Researcher: The target is a Synergistota protein with a ribosomal protein L7Ae/L30e/S12e/Gadd45 domain: MNDRLSGLLGIARKAGILFSGQDTVRAELRRGKRLLVILSGDHSRNVRSMIEGYRIRGICRVMVIGCLGREELGRLLSTGPTQIVGMPLENGLSEKIEKLLTEEVDRYEQDQGL

The starting antibody Fv is: VH: EVQLVESGGGLVQPKGSLKLSCATSGFTFSNFYMHWVRQAPGKDLEWVARIDNKNLEYATYYAASVKDRITISRDDSQSMLYLEMNSLRSEDTAMYYCVRSTMGWLLDRLGFWGQGTTLTVSS VL: EIQMTQTTSSLSASLGDRVTISCRASQDIYKALNWYQQQPDGAVKLLIYYANRLKSGVPSRFSGSGSGTDYSLTITNLEQEDIATYFCQQYNTNPWTFGGGTKLEIK

Predicted complex (target, then binder):
Amino acid sequence: MNDRLSGLLGIARKAGILFSGQDTVRAELRRGKRLLVILSGDHSRNVRSMIEGYRIRGICRVMVIGCLGREELGRLLSTGPTQIVGMPLENGLSEKIEKLLTEEVDRYEQDQGL
Amino acid sequence: EVQLVESGGGLVQPKGSLKLSCATSGFTFSNFYMHWVRQAPGKDLEWVARIDNKNLEYATYYAASVKDRITISRDDSQSMLYLEMNSLRSEDTAMYYCVRSTMGWLLDRLGFWGQGTTLTVSS
Amino acid sequence: EIQMTQTTSSLSASLGDRVTISCRASQDIYKALNWYQQQPDGAVKLLIYYANRLKSGVPSRFSGSGSGTDYSLTITNLEQEDIATYFCQQYNTNPWTFGGGTKLEIK
Repeated sequence: MNDRLSGLLGIARKAGILFSGQDTVRAELRRGKRLLVILSGDHSRNVRSMIEGYRIRGICRVMVIGCLGREELGRLLSTGPTQIVGMPLENGLSEKIEKLLTEEVDRYEQDQGL
Repeated sequence: EVQLVESGGGLVQPKGSLKLSCATSGFTFSNFYMHWVRQAPGKDLEWVARIDNKNLEYATYYAASVKDRITISRDDSQSMLYLEMNSLRSEDTAMYYCVRSTMGWLLDRLGFWGQGTTLTVSS
Repeated sequence: EIQMTQTTSSLSASLGDRVTISCRASQDIYKALNWYQQQPDGAVKLLIYYANRLKSGVPSRFSGSGSGTDYSLTITNLEQEDIATYFCQQYNTNPWTFGGGTKLEIK
């Protein structure tokens, strides 16, 4: 997970398409931007409640990465502890990141099922 | 290996009460959202209730058909899930499954199911 | 709440056949749709999640497709073990709801 995902997130950060933190993600969604949203496994109820209204209307696609806490996600982004990150939904880099995260979530599910 | 073992089913009278239990093992129970799903004889699967993990403050969600009569709860220290049912009706007769989902909305799914325990409500 | 409809309640097919089971949502569910197999003894397992993603360990002869309100499960090269009832389920909006199921029998 770490090296490939970290690399793609680094590229996305340098490209200026990552939106870190609840306030930033909310602002982009309110402007009508359609996002892929990534939540840490330990995201708070406040973060979850904020994003739910946008998710059920299809404005964002939301992934929870159960195997990553906010400290680990922040480390991958080279930031402080981070619960929520957004990126443009229809974007080739976002699609690659989504695919890798799907593989990690599935692998975690298998590890917790063995 | 993930195991979910339901117990506490049986025969009860209308307006009675019952508490179902689910003993879990083989995974870090406290990280996962847990569900009850039921199936009346010859009928569809019906989602009944969900309880979230600690970081979501154990938020609960219920199907409208059971709201106000049923309480889902968990004990993370014992890796146990519970369903307390009150004011039982004949339509509550069903097989009750304990189910673990993932922690992701996009990839959320009822991935692991117990074998079920039967509740029969009759006079 | 979102209603899930499986218009075909039962199917008969021969070993080796290809079958398609349909599922329709009462509103857009944004591919938040899973498929489950229930064996005759009552045991339930997940087959497909997020409309078209195969759960680990499920044979590749199972596949899912669809978007919006219309979804399907396809089984190719039917085998005897595929005798079961198949349920779709949406998880876009609480309460989570299941379709009525499609019982598959081998001729």

How does it sit?

Modeller: Every structure and binding outcome here is computed, not measured. H: and L: mark the heavy and light chains, each numbered sequentially, and target residues have no prefix.

CDR-H3 lies in the middle. H:L106 pairs its backbone with strand residue V62, H:W105 packs among R48, I51, E52 and R55, and H:L107 rests on M63, T102 and V105. H:R100, H:R109 and L:R53 form salt bridges with E109, D106 and E98, respectively, along the C-terminal helix. Around them, CDR-H1 meets Y108 and Q112, CDR-H2 reaches D42 to R48, and the light chain touches R55 to G58.

Researcher: Should L:R53D be avoided?

Modeller: Yes, predicted binding drops sharply. In CDR-L2, the arginine pairs with E98 and hydrogen-bonds to T102. The mutant cannot be placed reliably on the target, so its contacts are unknown, but a short acidic side chain facing E98 may be repelled.

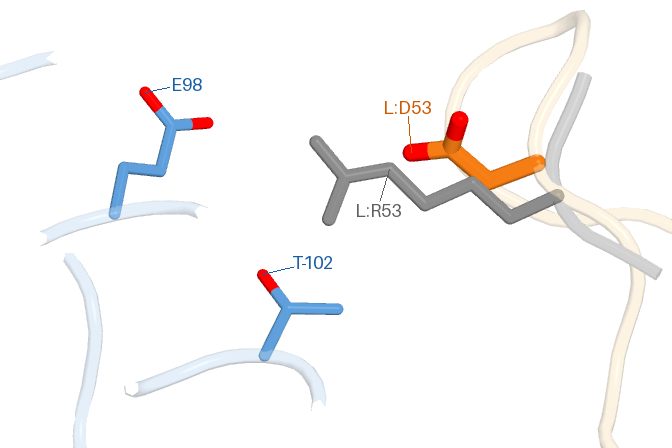
L:R53D overlaid on the earlier pose near E98 and T102, with the old side chain gray, the new one orange and target residues blue. These views use one predicted model apiece and draw its polar contacts as dashes; the text counts only contacts that most of the models share.

Researcher: Is L:Y49R an improvement over the parent sequence?

Modeller: No, it's a predicted step backward. This framework tyrosine hydrogen-bonds to D106, and arginine makes a salt bridge there instead. But the antibody shifts, separating H:R100 from E109 and CDR-H1 from some of its partners. The new charge pair apparently doesn't repay those losses.

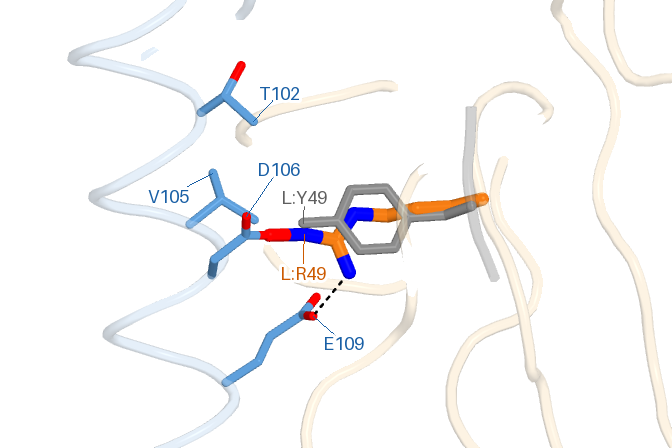
L:Y49R with T102, V105, D106 and E109.

Researcher: Is H:M103P a gain, a loss or neutral?

Modeller: A predicted gain. Methionine packs against G66 and Y108, whereas proline only brushes V64. Next door, H:T102 gains a hydrogen bond to E109 and packing on V105. Proline restricts the backbone, so it may help by shaping CDR-H3. This mutant becomes the parent sequence.

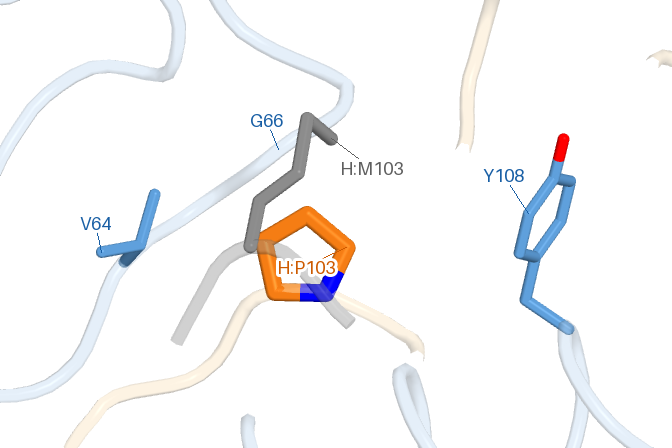
H:M103P with V64, G66 and Y108.

Researcher: Should H:N55A, H:W105G and L:N92L go together into affinity maturation?

Modeller: Yes, the set is predicted to boost binding. Alanine keeps asparagine's contact with D42. Glycine gives up tryptophan's extensive packing, but neighbouring H:G104 now pairs its backbone with V64, perhaps because the loop can lie closer to the strand. In CDR-L3, leucine keeps the backbone bond to R55 and replaces a hydrogen bond to I56 with nonpolar packing. No single substitution can take the credit, and all three join the parent sequence.

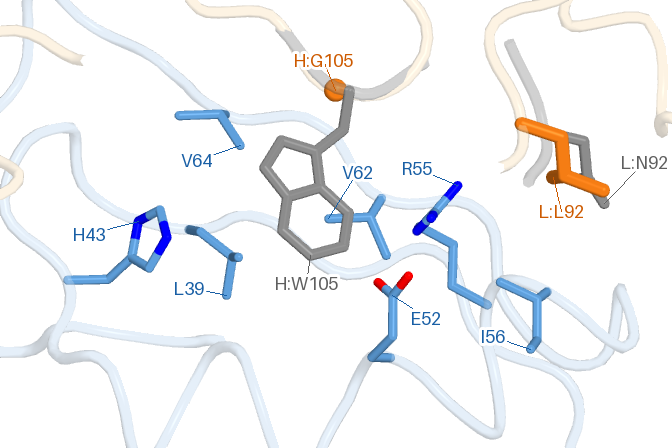
H:W105G and L:N92L with L39, H43, E52, R55, I56, V62 and V64.

Researcher: Should I expect H:R100K, H:P103D and L:L92T to boost binding?

Modeller: No, expect a steep decline. Lysine loses arginine's hold on E109, aspartate sits close to the acidic D106 and E109, and threonine only grazes I56. The pose moves and the H:G104 pairing with V64 breaks. Charge repulsion is a plausible contributor, though the three effects can't be separated.

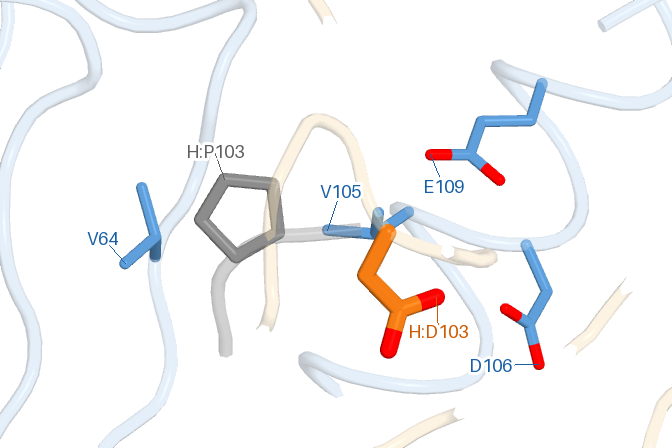
H:P103D with V64, V105, D106 and E109, the old binder overlaid on the new pose.

Researcher: With H:G26E, H:L106F and L:Y30S, is the mutant a stronger or weaker binder?

Modeller: Neither, it's modelled as about on par. Position H:26 skims the target's tail with either residue. Phenylalanine keeps the backbone pairing with V62 and the packing on R61 and M63, and also reaches E98. Serine loses tyrosine's contacts with R57 and G58. These changes may cancel, or each may matter little.

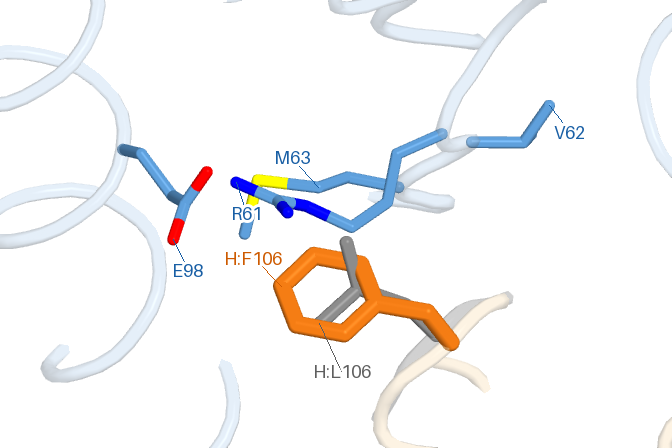
H:L106F with R61, V62, M63 and E98.

Researcher: Should L:L92F be avoided?

Modeller: Not necessarily; it's predicted to be neutral. Phenylalanine preserves the backbone bond to R55 and the packing on I56, and leans on R55 too, while L:Y30 loses R57. Either hydrophobic side chain seems to suit this spot.

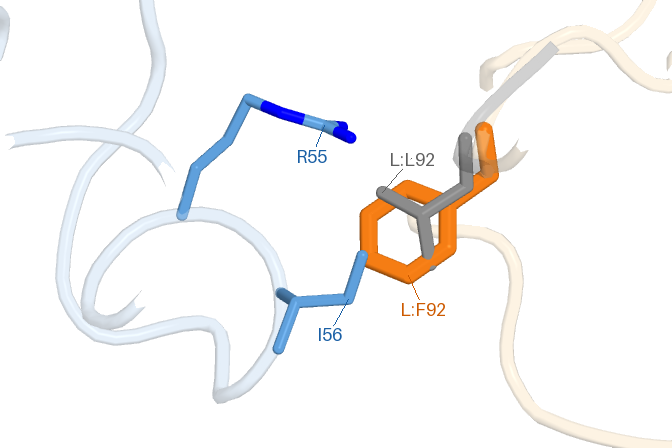
L:L92F with R55 and I56.

Researcher: Does H:F112W improve on the parent sequence?

Modeller: No, the prediction puts them level. At the base of CDR-H3, phenylalanine packs on E109, and tryptophan packs on G113 instead. That looks like an even trade.

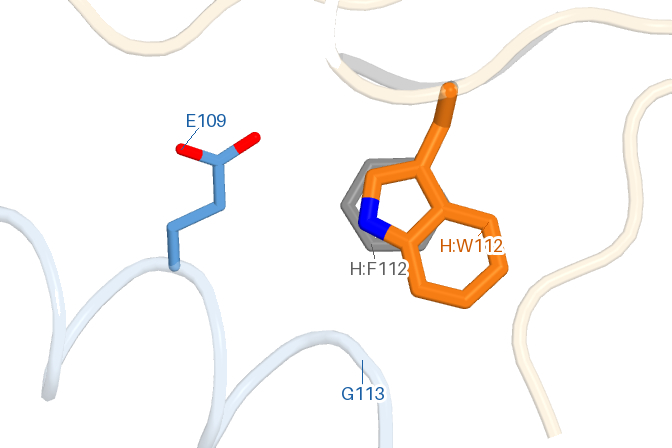
H:F112W with E109 and G113.

Researcher: How would you label H:R109V?

Modeller: A predicted loss. In the parent sequence, this arginine bridges both D106 and E109. Valine is short and uncharged, and only grazes T102. The pose shifts, bringing L:R53 near the like-charged R61. I infer that the arginine anchors CDR-H3 on the acidic face of the helix.

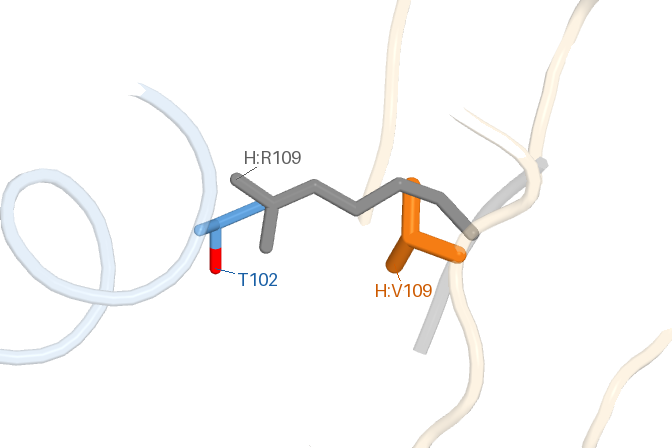
H:R109V with T102, the old binder overlaid on the new pose.

Researcher: Do H:Y33L, H:L56I and L:Y91F belong in affinity maturation?

Modeller: No, together they are predicted to undermine binding badly. H:Y33 has no persistent contact and L:Y91 hardly reaches R55, and their replacements touch the target only lightly. Isoleucine at H:56 leaves G41, D42 and H43 for R48. The antibody moves, H:A55 loses D42, and H:R50 comes near the positive R55. The tyrosines might support the loops from within, but the contacts don't single out a cause.

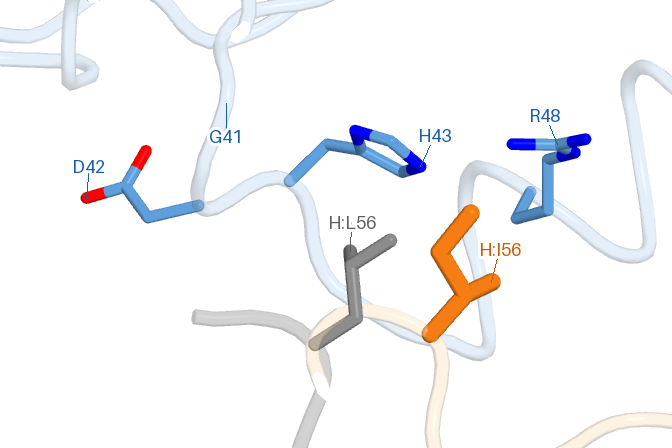
H:L56I with G41, D42, H43 and R48.

Researcher: Is a boost likely from H:G105R?

Modeller: No, expect a large decline. Glycine lies lightly against V62 and V64. Arginine makes its own backbone pairing with V64 and reaches T102 and V105, but H:L106 loses its pairing with V62 and its packing on R61. Size alone is an unlikely explanation, since the earlier tryptophan coexists with the V62 pairing. Arginine seems to pull the loop out of alignment with the strand.

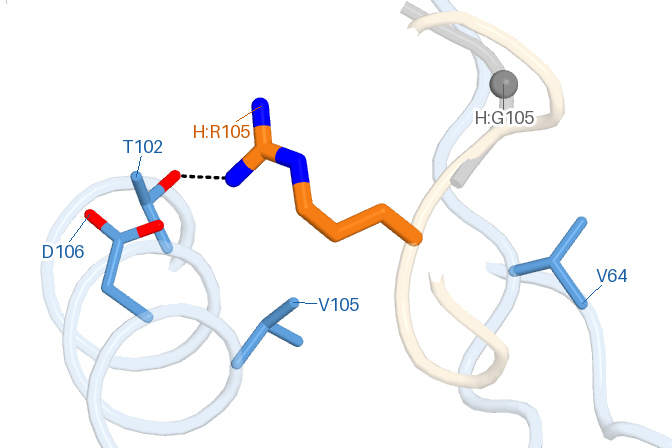
H:G105R with V64, T102, V105 and D106, the old binder overlaid on the new pose.

Researcher: Is H:A55L stronger or weaker than the parent sequence?

Modeller: Neither, by prediction. Leucine keeps the packing on D42 and extends it to G41. This CDR-H2 position appears to have room to spare, with little reward for filling it.

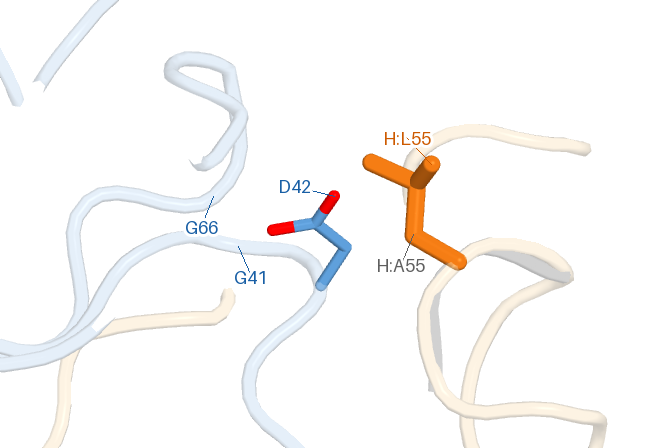
H:A55L with G41, D42 and G66.

Researcher: Is H:A59S one to avoid?

Modeller: Not necessarily; computed binding is about the same. Alanine barely reaches R45 and R48, while serine's hydroxyl bonds to R48. Elsewhere, H:F32 loses Y108. An exposed hydrogen bond may add little because water offers the same interaction.

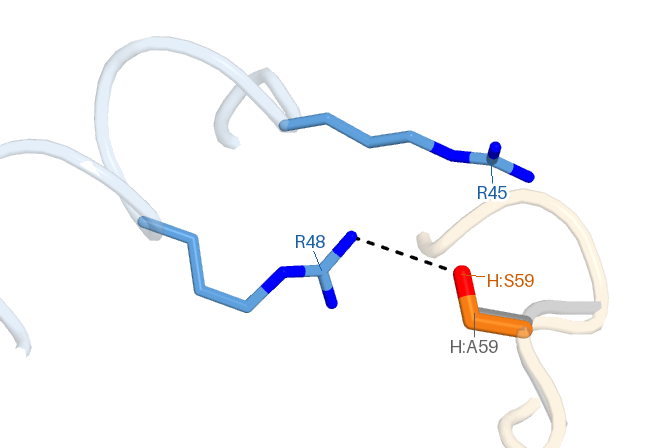
H:A59S with R45 and R48.

Researcher: Is the mutant with H:L56F, H:R109Y and L:R53D an improvement?

Modeller: No, it's modelled as a step backward. Phenylalanine keeps H43 but trades G41 and D42 for R48. Tyrosine offers E109 a hydrogen bond in place of the salt bridges to D106 and E109, and aspartate finds no lasting partner. The pose shifts and H:G104 separates from V64. This fits the earlier results at H:109 and L:53, though the blame can't be apportioned.

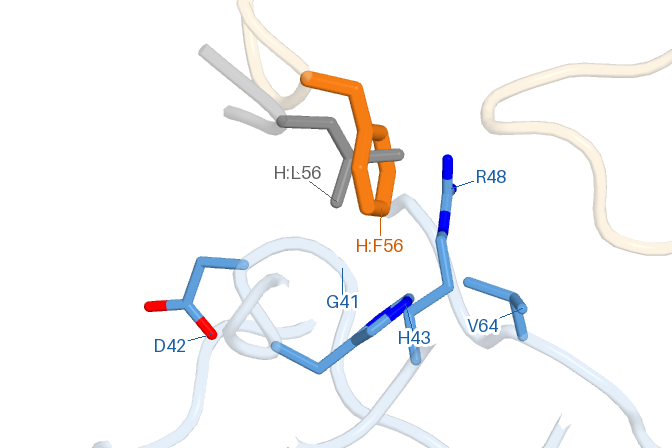
H:L56F with G41, D42, H43, R48 and V64.

Researcher: Gain, loss or neutral for H:L56Q?

Modeller: Neutral in the prediction. Leucine's packing on G41 to H43 gives way to hydrogen bonds with the backbone and side chain of H43, and H:Y33 replaces H:Y61 as a partner for R48. This loop seems to accept polar or nonpolar contact.

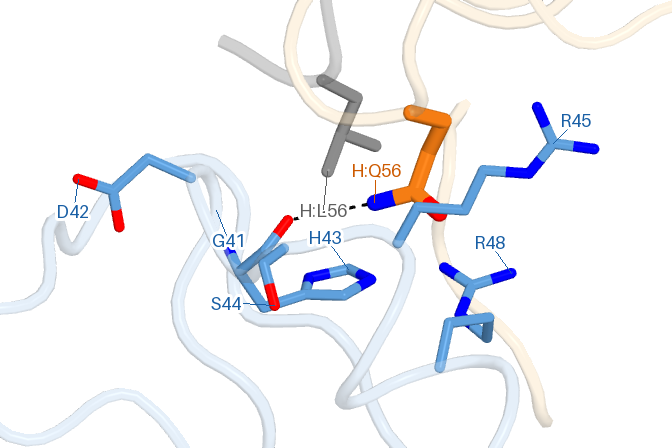
H:L56Q with G41, D42, H43, S44, R45 and R48.

Researcher: Should H:F27Q, L:Y49N and L:R53E go into affinity maturation?

Modeller: They're optional; predicted binding is about unchanged. Glutamine loses the packing on Q112, and asparagine loses the bond to D106. Glutamate sits near the like-charged E98 but forms a salt bridge with R61, which may compensate. The pose shifts and H:L106 unpairs from V62, while H:Y33, H:E57 and H:T102 gain contacts. So neither an acid at L:53 nor losing that pairing is always costly, and the contacts don't fully explain why.

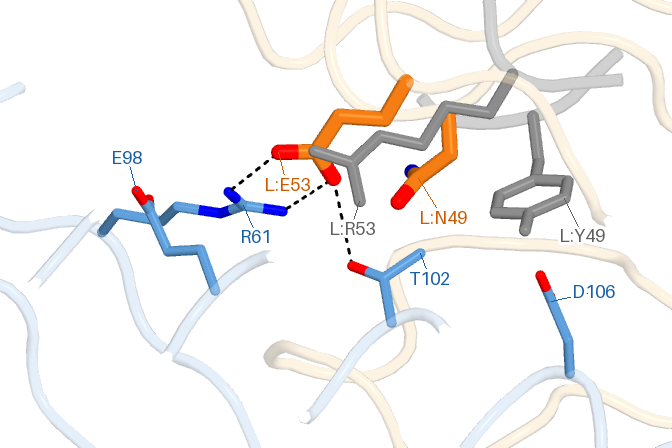
L:R53E and L:Y49N with R61, E98, T102 and D106.

Researcher: Should I expect L:R53Y to boost binding?

Modeller: Yes, a boost is predicted. Tyrosine gives up the salt bridge with E98 and the hydrogen bond to T102, but still packs on T102. Farther off, H:V2 and H:T28 gain contacts with Q112 and G113, while H:F32 loses Y108. A neutral ring may suit a site between the opposite charges of E98 and R61, although the local contacts alone don't explain the gain. This substitution is kept.

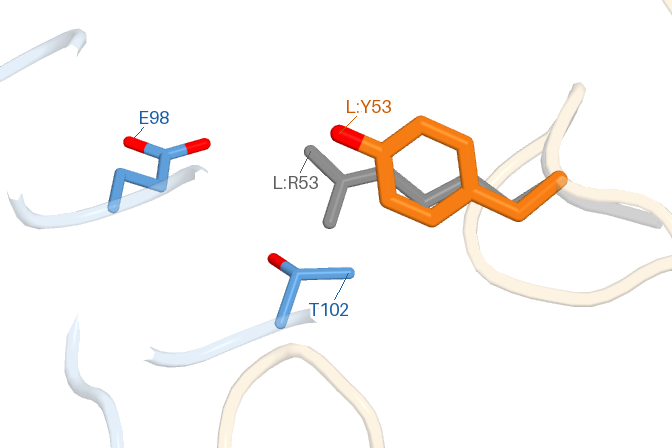
L:R53Y with E98 and T102.

Researcher: Which design is best overall?

Modeller: The one carrying H:N55A, H:M103P, H:W105G, L:R53Y and L:N92L. It is predicted to bind far better than the start, with a confidently modelled interface: VH: EVQLVESGGGLVQPKGSLKLSCATSGFTFSNFYMHWVRQAPGKDLEWVARIDNKALEYATYYAASVKDRITISRDDSQSMLYLEMNSLRSEDTAMYYCVRSTPGGLLDRLGFWGQGTTLTVSS VL: EIQMTQTTSSLSASLGDRVTISCRASQDIYKALNWYQQQPDGAVKLLIYYANYLKSGVPSRFSGSGSGTDYSLTITNLEQEDIATYFCQQYLTNPWTFGGGTKLEIK

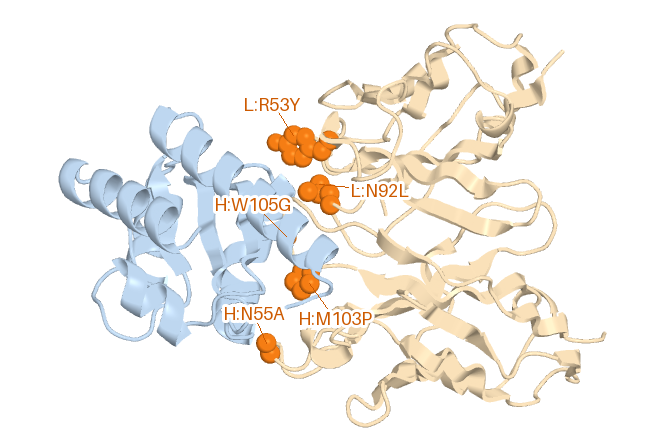
The final complex, with the target pale blue, the binder pale orange and side chains that differ from the start as orange spheres.

Researcher: What does this target want from a binder?

Modeller: The predictions favor a CDR-H3 that lies along the target strand, with H:G104 and H:L106 pairing their backbones with V64 and V62. That goes with proline at H:103, glycine at H:105, and hydrophobic side chains at H:106 and H:107 over M63, T102 and V105. On the helix, they favor arginine at H:109 for D106 and E109, tyrosine at L:49 for D106, and tyrosine at L:53 against T102. Leucine or phenylalanine at L:92 covers I56, and CDR-H1 and H:R100 hold the tail around Q112. Positions H:55, H:56, H:59 and H:112 tolerate some change without predicted benefit.

They argue against aspartate at L:53, arginine at H:105 or L:49, and removing the charge at H:109. Aspartate at H:103 and replacing H:R100, H:Y33 or L:Y91 are also suspect, though seen only in combinations. Above all, a new contact tends not to pay when it displaces the rest of the interface.